# Designing a nanobody against UPF0145 protein DI628_01160

Target, from Pseudomonadota: MLMITTNSVEGYRIRKYGPLVASEVVMGTNLFRDFFAKVRDVVGGRSGAFQEALKDARELVLQEMQEQAVAEGCNAVIGIDLDYGEISGGDKTMLLVAAQGTAVFIEPM

Starting nanobody (numbered sequentially, not by an antibody scheme): EVQLVESGGGLVQAGESLRLSCAASGSTFGITVMGWYRQPPGKQREGVAAITFSGSTEYAESVKGRFAISKANAKNTVYLQMNSLRPEDTAVYYCKVIRNDVSYWGQGTQVTVSS

In silico complex, binder last:
């Protein structure tokens, strides 16, 4: 399914406007360290694991938005915006990743 | 509110293979990591293998090259292919998932490897 940040697709027209679709997830900064309950330095550097966690969260929220769009009879999501947040509590840092967009049905001109 | 159901455990001979599966149900959106722990007789639970939503994997050193974790196209199901089994792999195997930074555990399935 086409998932884009712009409000239109060159060469296509919007036949149907569906609803807002949105998704969010909360996760730790190192998914494998969290799973295996290991100390930070055993699982490797935080920067690489952090980037992988962000990528995983982004893929997860976009996949959920796609499923919402399909359920509404749509074939694309336009105007996508991604938001990243950090939540620090106690002895742990967590990530919030949120996304929203408009489900649409597009067709070639 | 995630329910985990393991299956595929049993008794096998050393050198044989076994495939475990775990189906997650209930409120499953937000699962970022799925995988397996095991508890050998008289020992603490230990992590075995994990897979992320995007498909990256990690294994305990003791099972690398023998075990393979995967997930099905049907969402929220994880598998553990256990090859070249040894008596020291005898344990109760537990499914574990992390959803929105909260861990959930299955009931466990017994794997017994005889010599």
């Amino acid at each position: 399914m086409l998932m884009i940040t712009t409000n239109s697709v060159e060469g296509y027209r919007i036949r149907k406007y569906g609803p807002l679709v949105a998704s969010e997830v909360v996760m730790g900064t190192n998914l494998f360290r969290d799973f295996f309950a290991k100390v930070r330095d055993v699982v490797g550097g935080r920067s690489g694991a952090f980037q992988e966690a962000l990528k995983d969260a982004r893929e997860l929220v976009l996949q959920e938005m796609q499923e919402q769009a399909v359920a509404e009879g749509c074939n694309a999501v336009i105007g996508i915006d991604l938001d990243y947040g950090e939540i620090s509590g106690g002895d742990k840092t967590m990530l919030l990743v949120a996304a929203q967009g408009t489900a649409v049905f597009i067709e070639p001109m | 509110e995630v329910q985990l159901v393991e299956s595929g455990g049993g008794l096998v001979q050393a050198g044989e293979s076994l495939r475990l599966s775990c189906a997650a149900s209930g409120s499953t959106f937000g699962i970022t990591v799925m995988g397996w722990y095991r508890q050998p007789p008289g020992k603490q639970r230990e992590g075995v293998a994990a897979i992320t939503f995007s498909g990256s994997t990690e294994y305990a050193e003791s099972v690398k090259g023998r075990f393979a974790i995967s997930k099905a196209n049907a969402k929220n199901t994880v598998y553990l292919q256990m090859n070249s089994l040894r008596p020291e792999d005898t344990a109760v195997y537990y499914c574990k998932v992390i959803r929105n930074d909260v861990s959930y555990w299955g009931q466990g399935t017994q794997v017994t490897v005889s010599s």

All structures and outcomes here are computed, and none has been tested experimentally.

## 1. What do T32E and D101A do together?

The binder's T32, in CDR1, rests on target M27. Its D101, in CDR3, forms a salt bridge with target K92 and touches M94, but lies near the like-charged D34.

Prediction: A large loss. No reliable pose emerges. Burying a new charge or removing the salt bridge could be responsible.

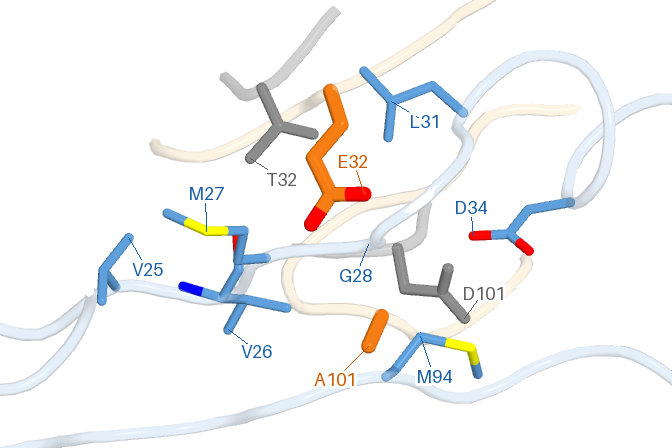
T32E and D101A near target M27, D34 and M94, with old side chains gray, new ones orange and target residues blue. Throughout, dashed lines are the polar contacts of just the one model drawn; some don't hold up in repeat predictions, and the text doesn't count them.

## 2. How does G35D fare?

The binder's G35, in CDR1, only grazes target F35.

Prediction: The calculation strongly disfavors it, and the binder finds no dependable placement. There may be no room for a side chain here, especially a charged one.

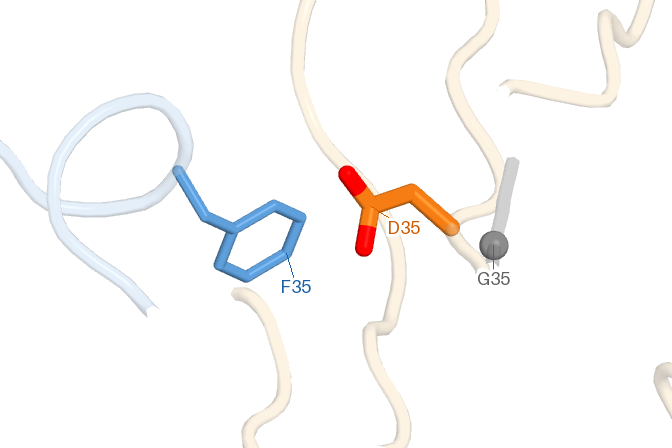
G35D beside target F35.

## 3. What about T32L with M34R?

In CDR1, T32 leans on target M27, while M34 hardly reaches target F35.

Prediction: The pair is favored and becomes the parent sequence. L32 nestles among target V25, M27, L31, D56, A57 and L60, while R34 stays marginal. Leucine filling a mostly hydrophobic pocket is the likely explanation, though neither mutation is tried alone.

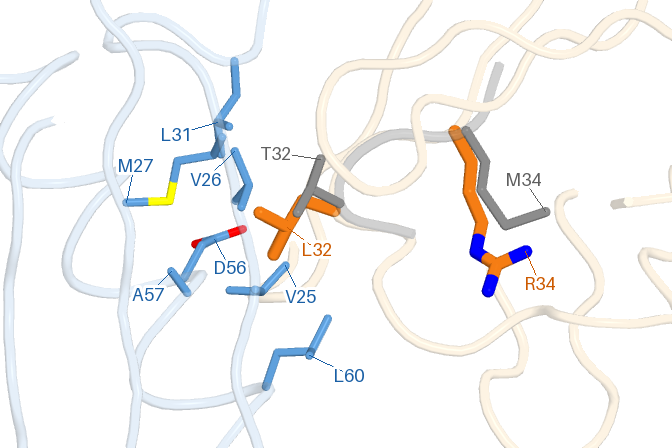
T32L and M34R with target V25, M27, L31 and L60.

## 4. What happens with E58M?

The binder's E58, in CDR2, lies against target F32 and F36.

Prediction: This variant is far inferior by the score. M58 keeps target F36 and reaches V39 but leaves F32. The binder's L32, A50 and T52 also lose hydrophobic contacts, suggesting that the whole fit shifts.

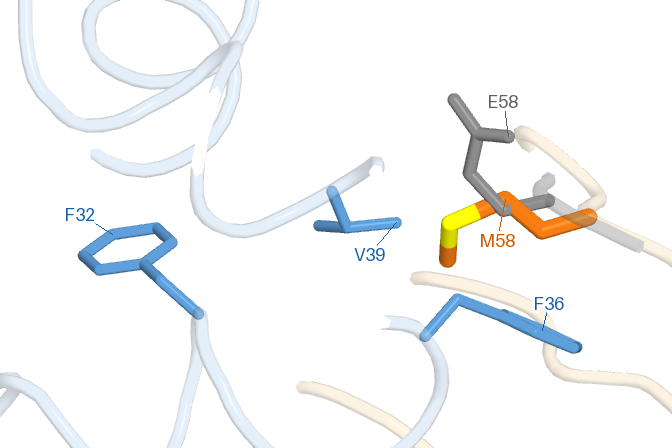
E58M with target F32, F36 and V39.

## 5. How does G30S compare?

The binder's G30, in CDR1, just brushes target V25 and L60.

Prediction: A gain, so S30 joins the parent sequence. Serine hydrogen-bonds to the backbone of target E24 and touches V25, while its own backbone bonds to E64. These links probably anchor the loop, outweighing the packing lost by the binder's F29.

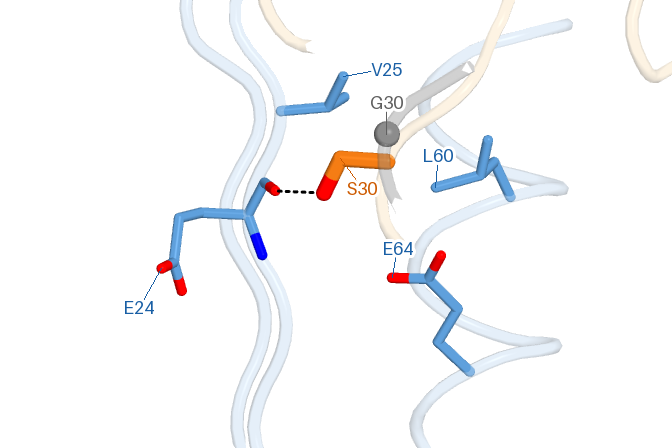
G30S with target E24, V25, L60 and E64.

## 6. What comes of G35L plus F53Y?

The binder's G35 scarcely meets target F35. Its F53, in CDR2, sits on target E59, L60 and Q63, with a backbone hydrogen bond to D56.

Prediction: A large loss, with no trustworthy pose. Crowding at position 35 would fit the G35D result, but the tyrosine may contribute too.

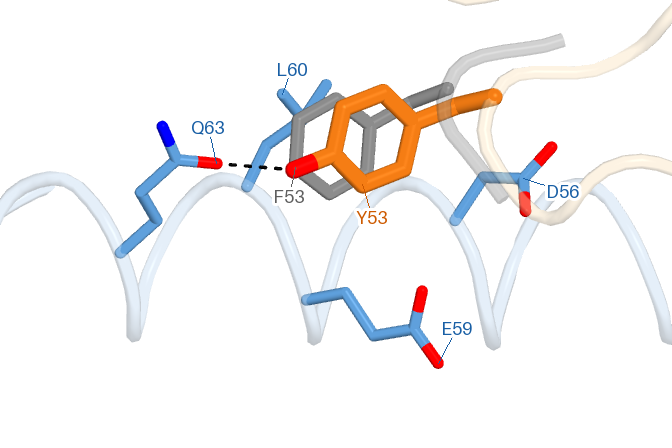
F53Y with target D56, E59, L60 and Q63.

## 7. And F53L with Y59S?

In CDR2, F53 covers target E59, L60 and Q63, while Y59 has only a glancing contact with target F36.

Prediction: The calculation heavily disfavors the pair. L53 touches target D56 and L60 but gives up E59 and Q63. The binder's S59 makes no lasting contact, and its S30 loses its hold. The smaller leucine may let the binder slip, though Y59S could share the blame.

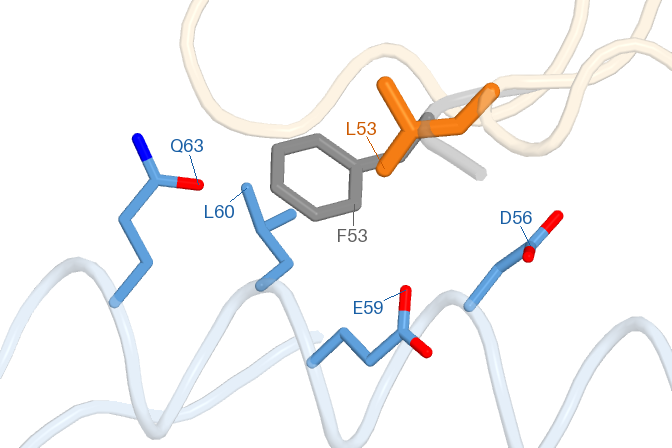
F53L against target D56, E59, L60 and Q63.

## 8. What does N100D change?

The binder's N100, in CDR3, touches target V25 and hydrogen-bonds to the backbone of V26.

Prediction: The variant is inferior by the score. D100 keeps the hydrogen bond but loses the V25 contact. A negative charge may also be unwelcome near target E24.

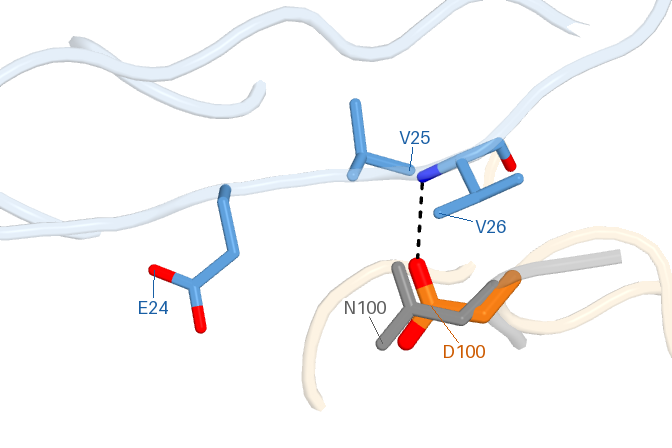
N100D with target E24, V25 and V26.

## 9. What is the effect of L32D?

The binder's L32 occupies the pocket lined by target V25, M27, L31, D56, A57 and L60.

Prediction: The loss is large, and the pose becomes uncertain. Aspartate would presumably shed water to sit among hydrophobic side chains and beside target D56, both costly.

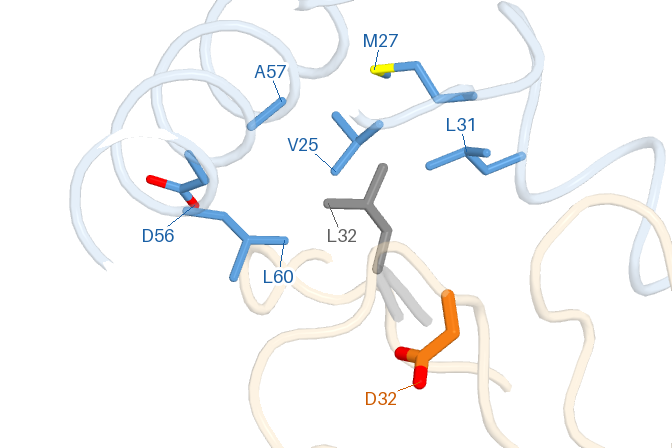
L32D among target V25, M27, L31, D56 and L60.

## 10. Where does S30Y lead?

The binder's S30 hydrogen-bonds with target E24 and E64 and touches V25.

Prediction: It is disfavored by the calculation. Y30 lies against target E24 and E64 and keeps its backbone bond to E64, but loses the E24 bond and the V25 contact. The ring seems unable to replace a small, well-placed hydroxyl.

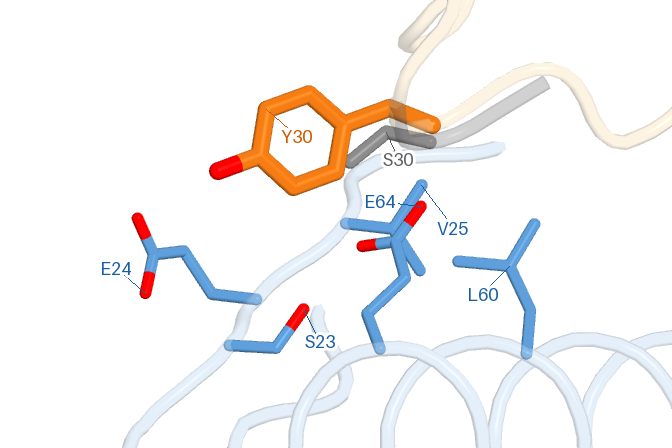
S30Y with target E24, V25 and E64.

## 11. How does S54R fare?

The binder's S54, in CDR2, hydrogen-bonds to target D56 through both side chain and backbone.

Prediction: The variant is superior by the score and becomes the parent sequence. R54 keeps the backbone bond, forms salt bridges with target E52 and D56, bonds to the E52 backbone, and lies along K55 and E59. A long, positive side chain appears well matched to this acidic helix.

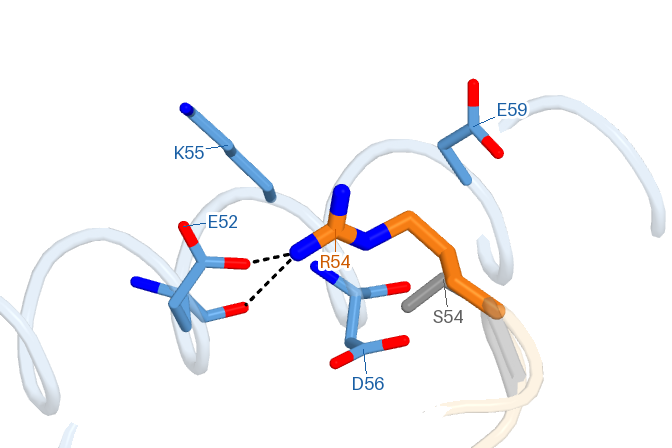
S54R with target E52, K55, D56 and E59.

## 12. What about F53K?

The binder's F53 rests on the same helix, at target E59, L60 and Q63.

Prediction: Strongly disfavored by the calculation, with no credible pose. Despite the nearby acids, a flexible lysine probably cannot replace the ring's broad nonpolar face.

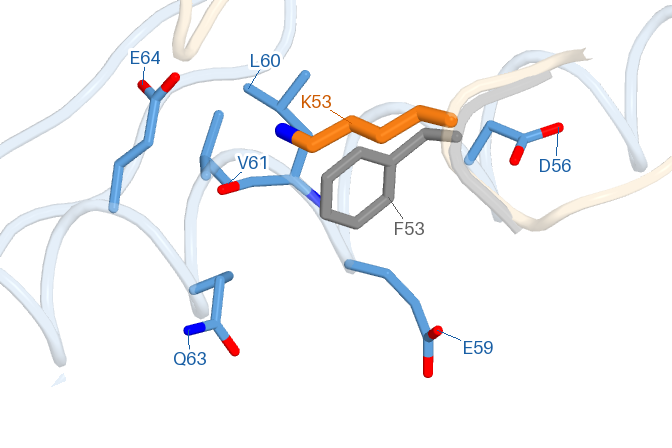
F53K laid onto the parent's pose, with target E59, L60 and Q63.

## 13. What does F53L do by itself?

Here the binder keeps Y59, and only the ring spanning target E59, L60 and Q63 is replaced.

Prediction: A large loss, again without a settled pose. Hydrophobicity alone seems insufficient, so phenylalanine's size and flat shape likely matter.

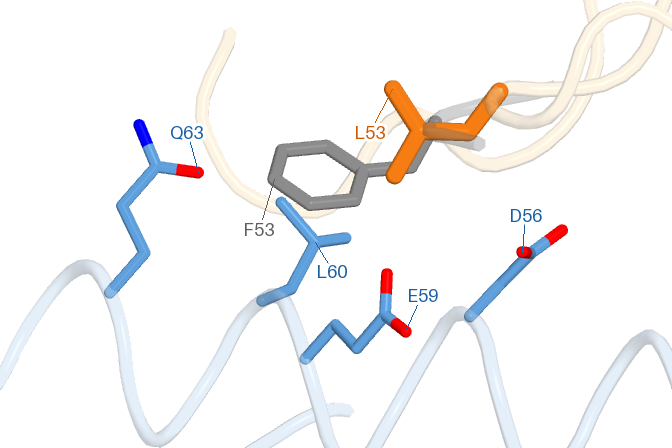
F53L with target D56, E59, L60 and Q63.

## 14. How does S30M compare?

The binder's S30 links target E24, V25 and E64.

Prediction: The score ranks it as inferior. M30 touches target V25, L60 and E64 but makes neither of serine's hydrogen bonds, and the binder's L32 and R54 each lose some grip. As with tyrosine, added bulk apparently cannot repay lost hydrogen bonding.

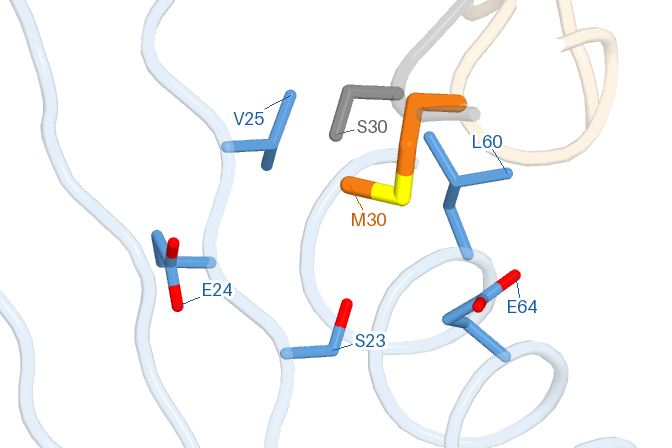
S30M with target E24, V25, L60 and E64.

## 15. What follows from L32E with R54S?

The binder's L32 fills the pocket around target M27, and its R54 pairs with target E52 and D56.

Prediction: Together they bring a large loss. E32 touches only target M27 and L31, and S54 merely hydrogen-bonds to D56. Both the emptied pocket and the missing salt bridges plausibly contribute.

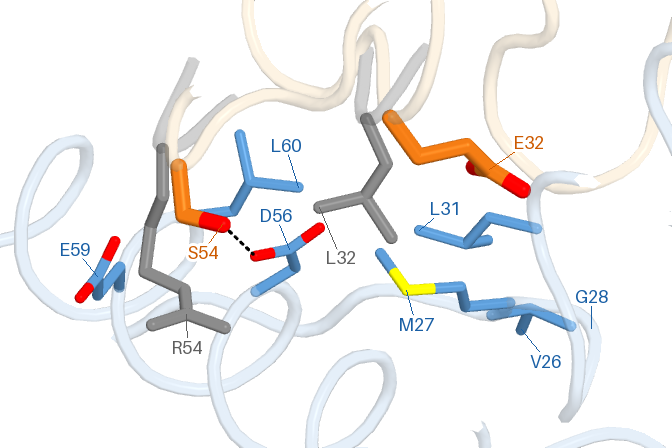
L32E and R54S with target M27, L31, D56 and E59.

## 16. What happens with L32Y?

The binder's L32 reaches from target V25, M27 and L31 across to D56, A57 and L60.

Prediction: Tyrosine is far inferior by the score. It keeps only target M27 and L31, and the binder's V33 also leaves L31. The ring is probably too bulky to enter the pocket.

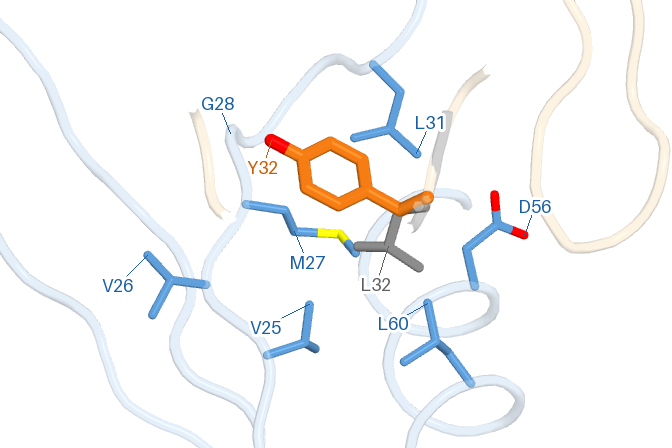
L32Y with target V25, M27, L31 and L60.

## What the predictions favor

The best design carries G30S, T32L, M34R and S54R. It is a large predicted gain over the start, with a confidently modelled interface.

Final sequence: EVQLVESGGGLVQAGESLRLSCAASGSTFSILVRGWYRQPPGKQREGVAAITFRGSTEYAESVKGRFAISKANAKNTVYLQMNSLRPEDTAVYYCKVIRNDVSYWGQGTQVTVSS

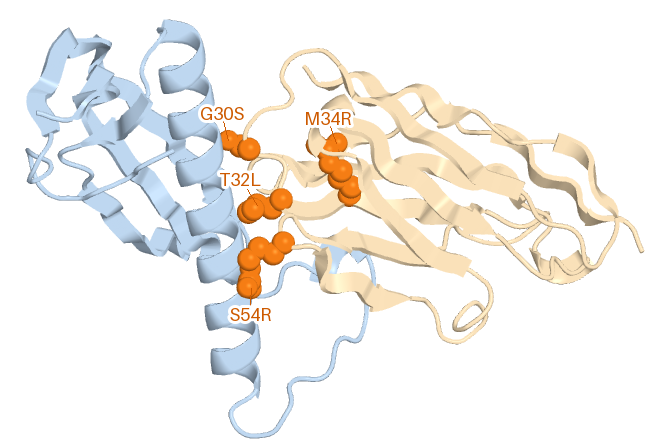
The final complex, with the target pale blue, the binder pale orange and the changed side chains as orange spheres.

The predictions favor a binder with leucine at 32, filling the pocket around target V25, M27, L31 and L60, and phenylalanine at 53, lying on the neighboring helix. They prefer a small hydrogen-bonding serine at 30, by target E24, and arginine at 54, against target E52 and D56.

Target F32, F35 and F36 form another hydrophobic patch, met by the binder's V33, Y37, A50, T52, E58, K96 and I98, of which only E58 was varied. In CDR3, N100 and D101 hold the backbone of target V26, and D101 pairs with target K92.

The calculations argue against acidic or bulky aromatic residues at binder position 32, large side chains at 30, leucine or lysine at 53, methionine at 58 and aspartate at 100. Position 35 appears best left as glycine.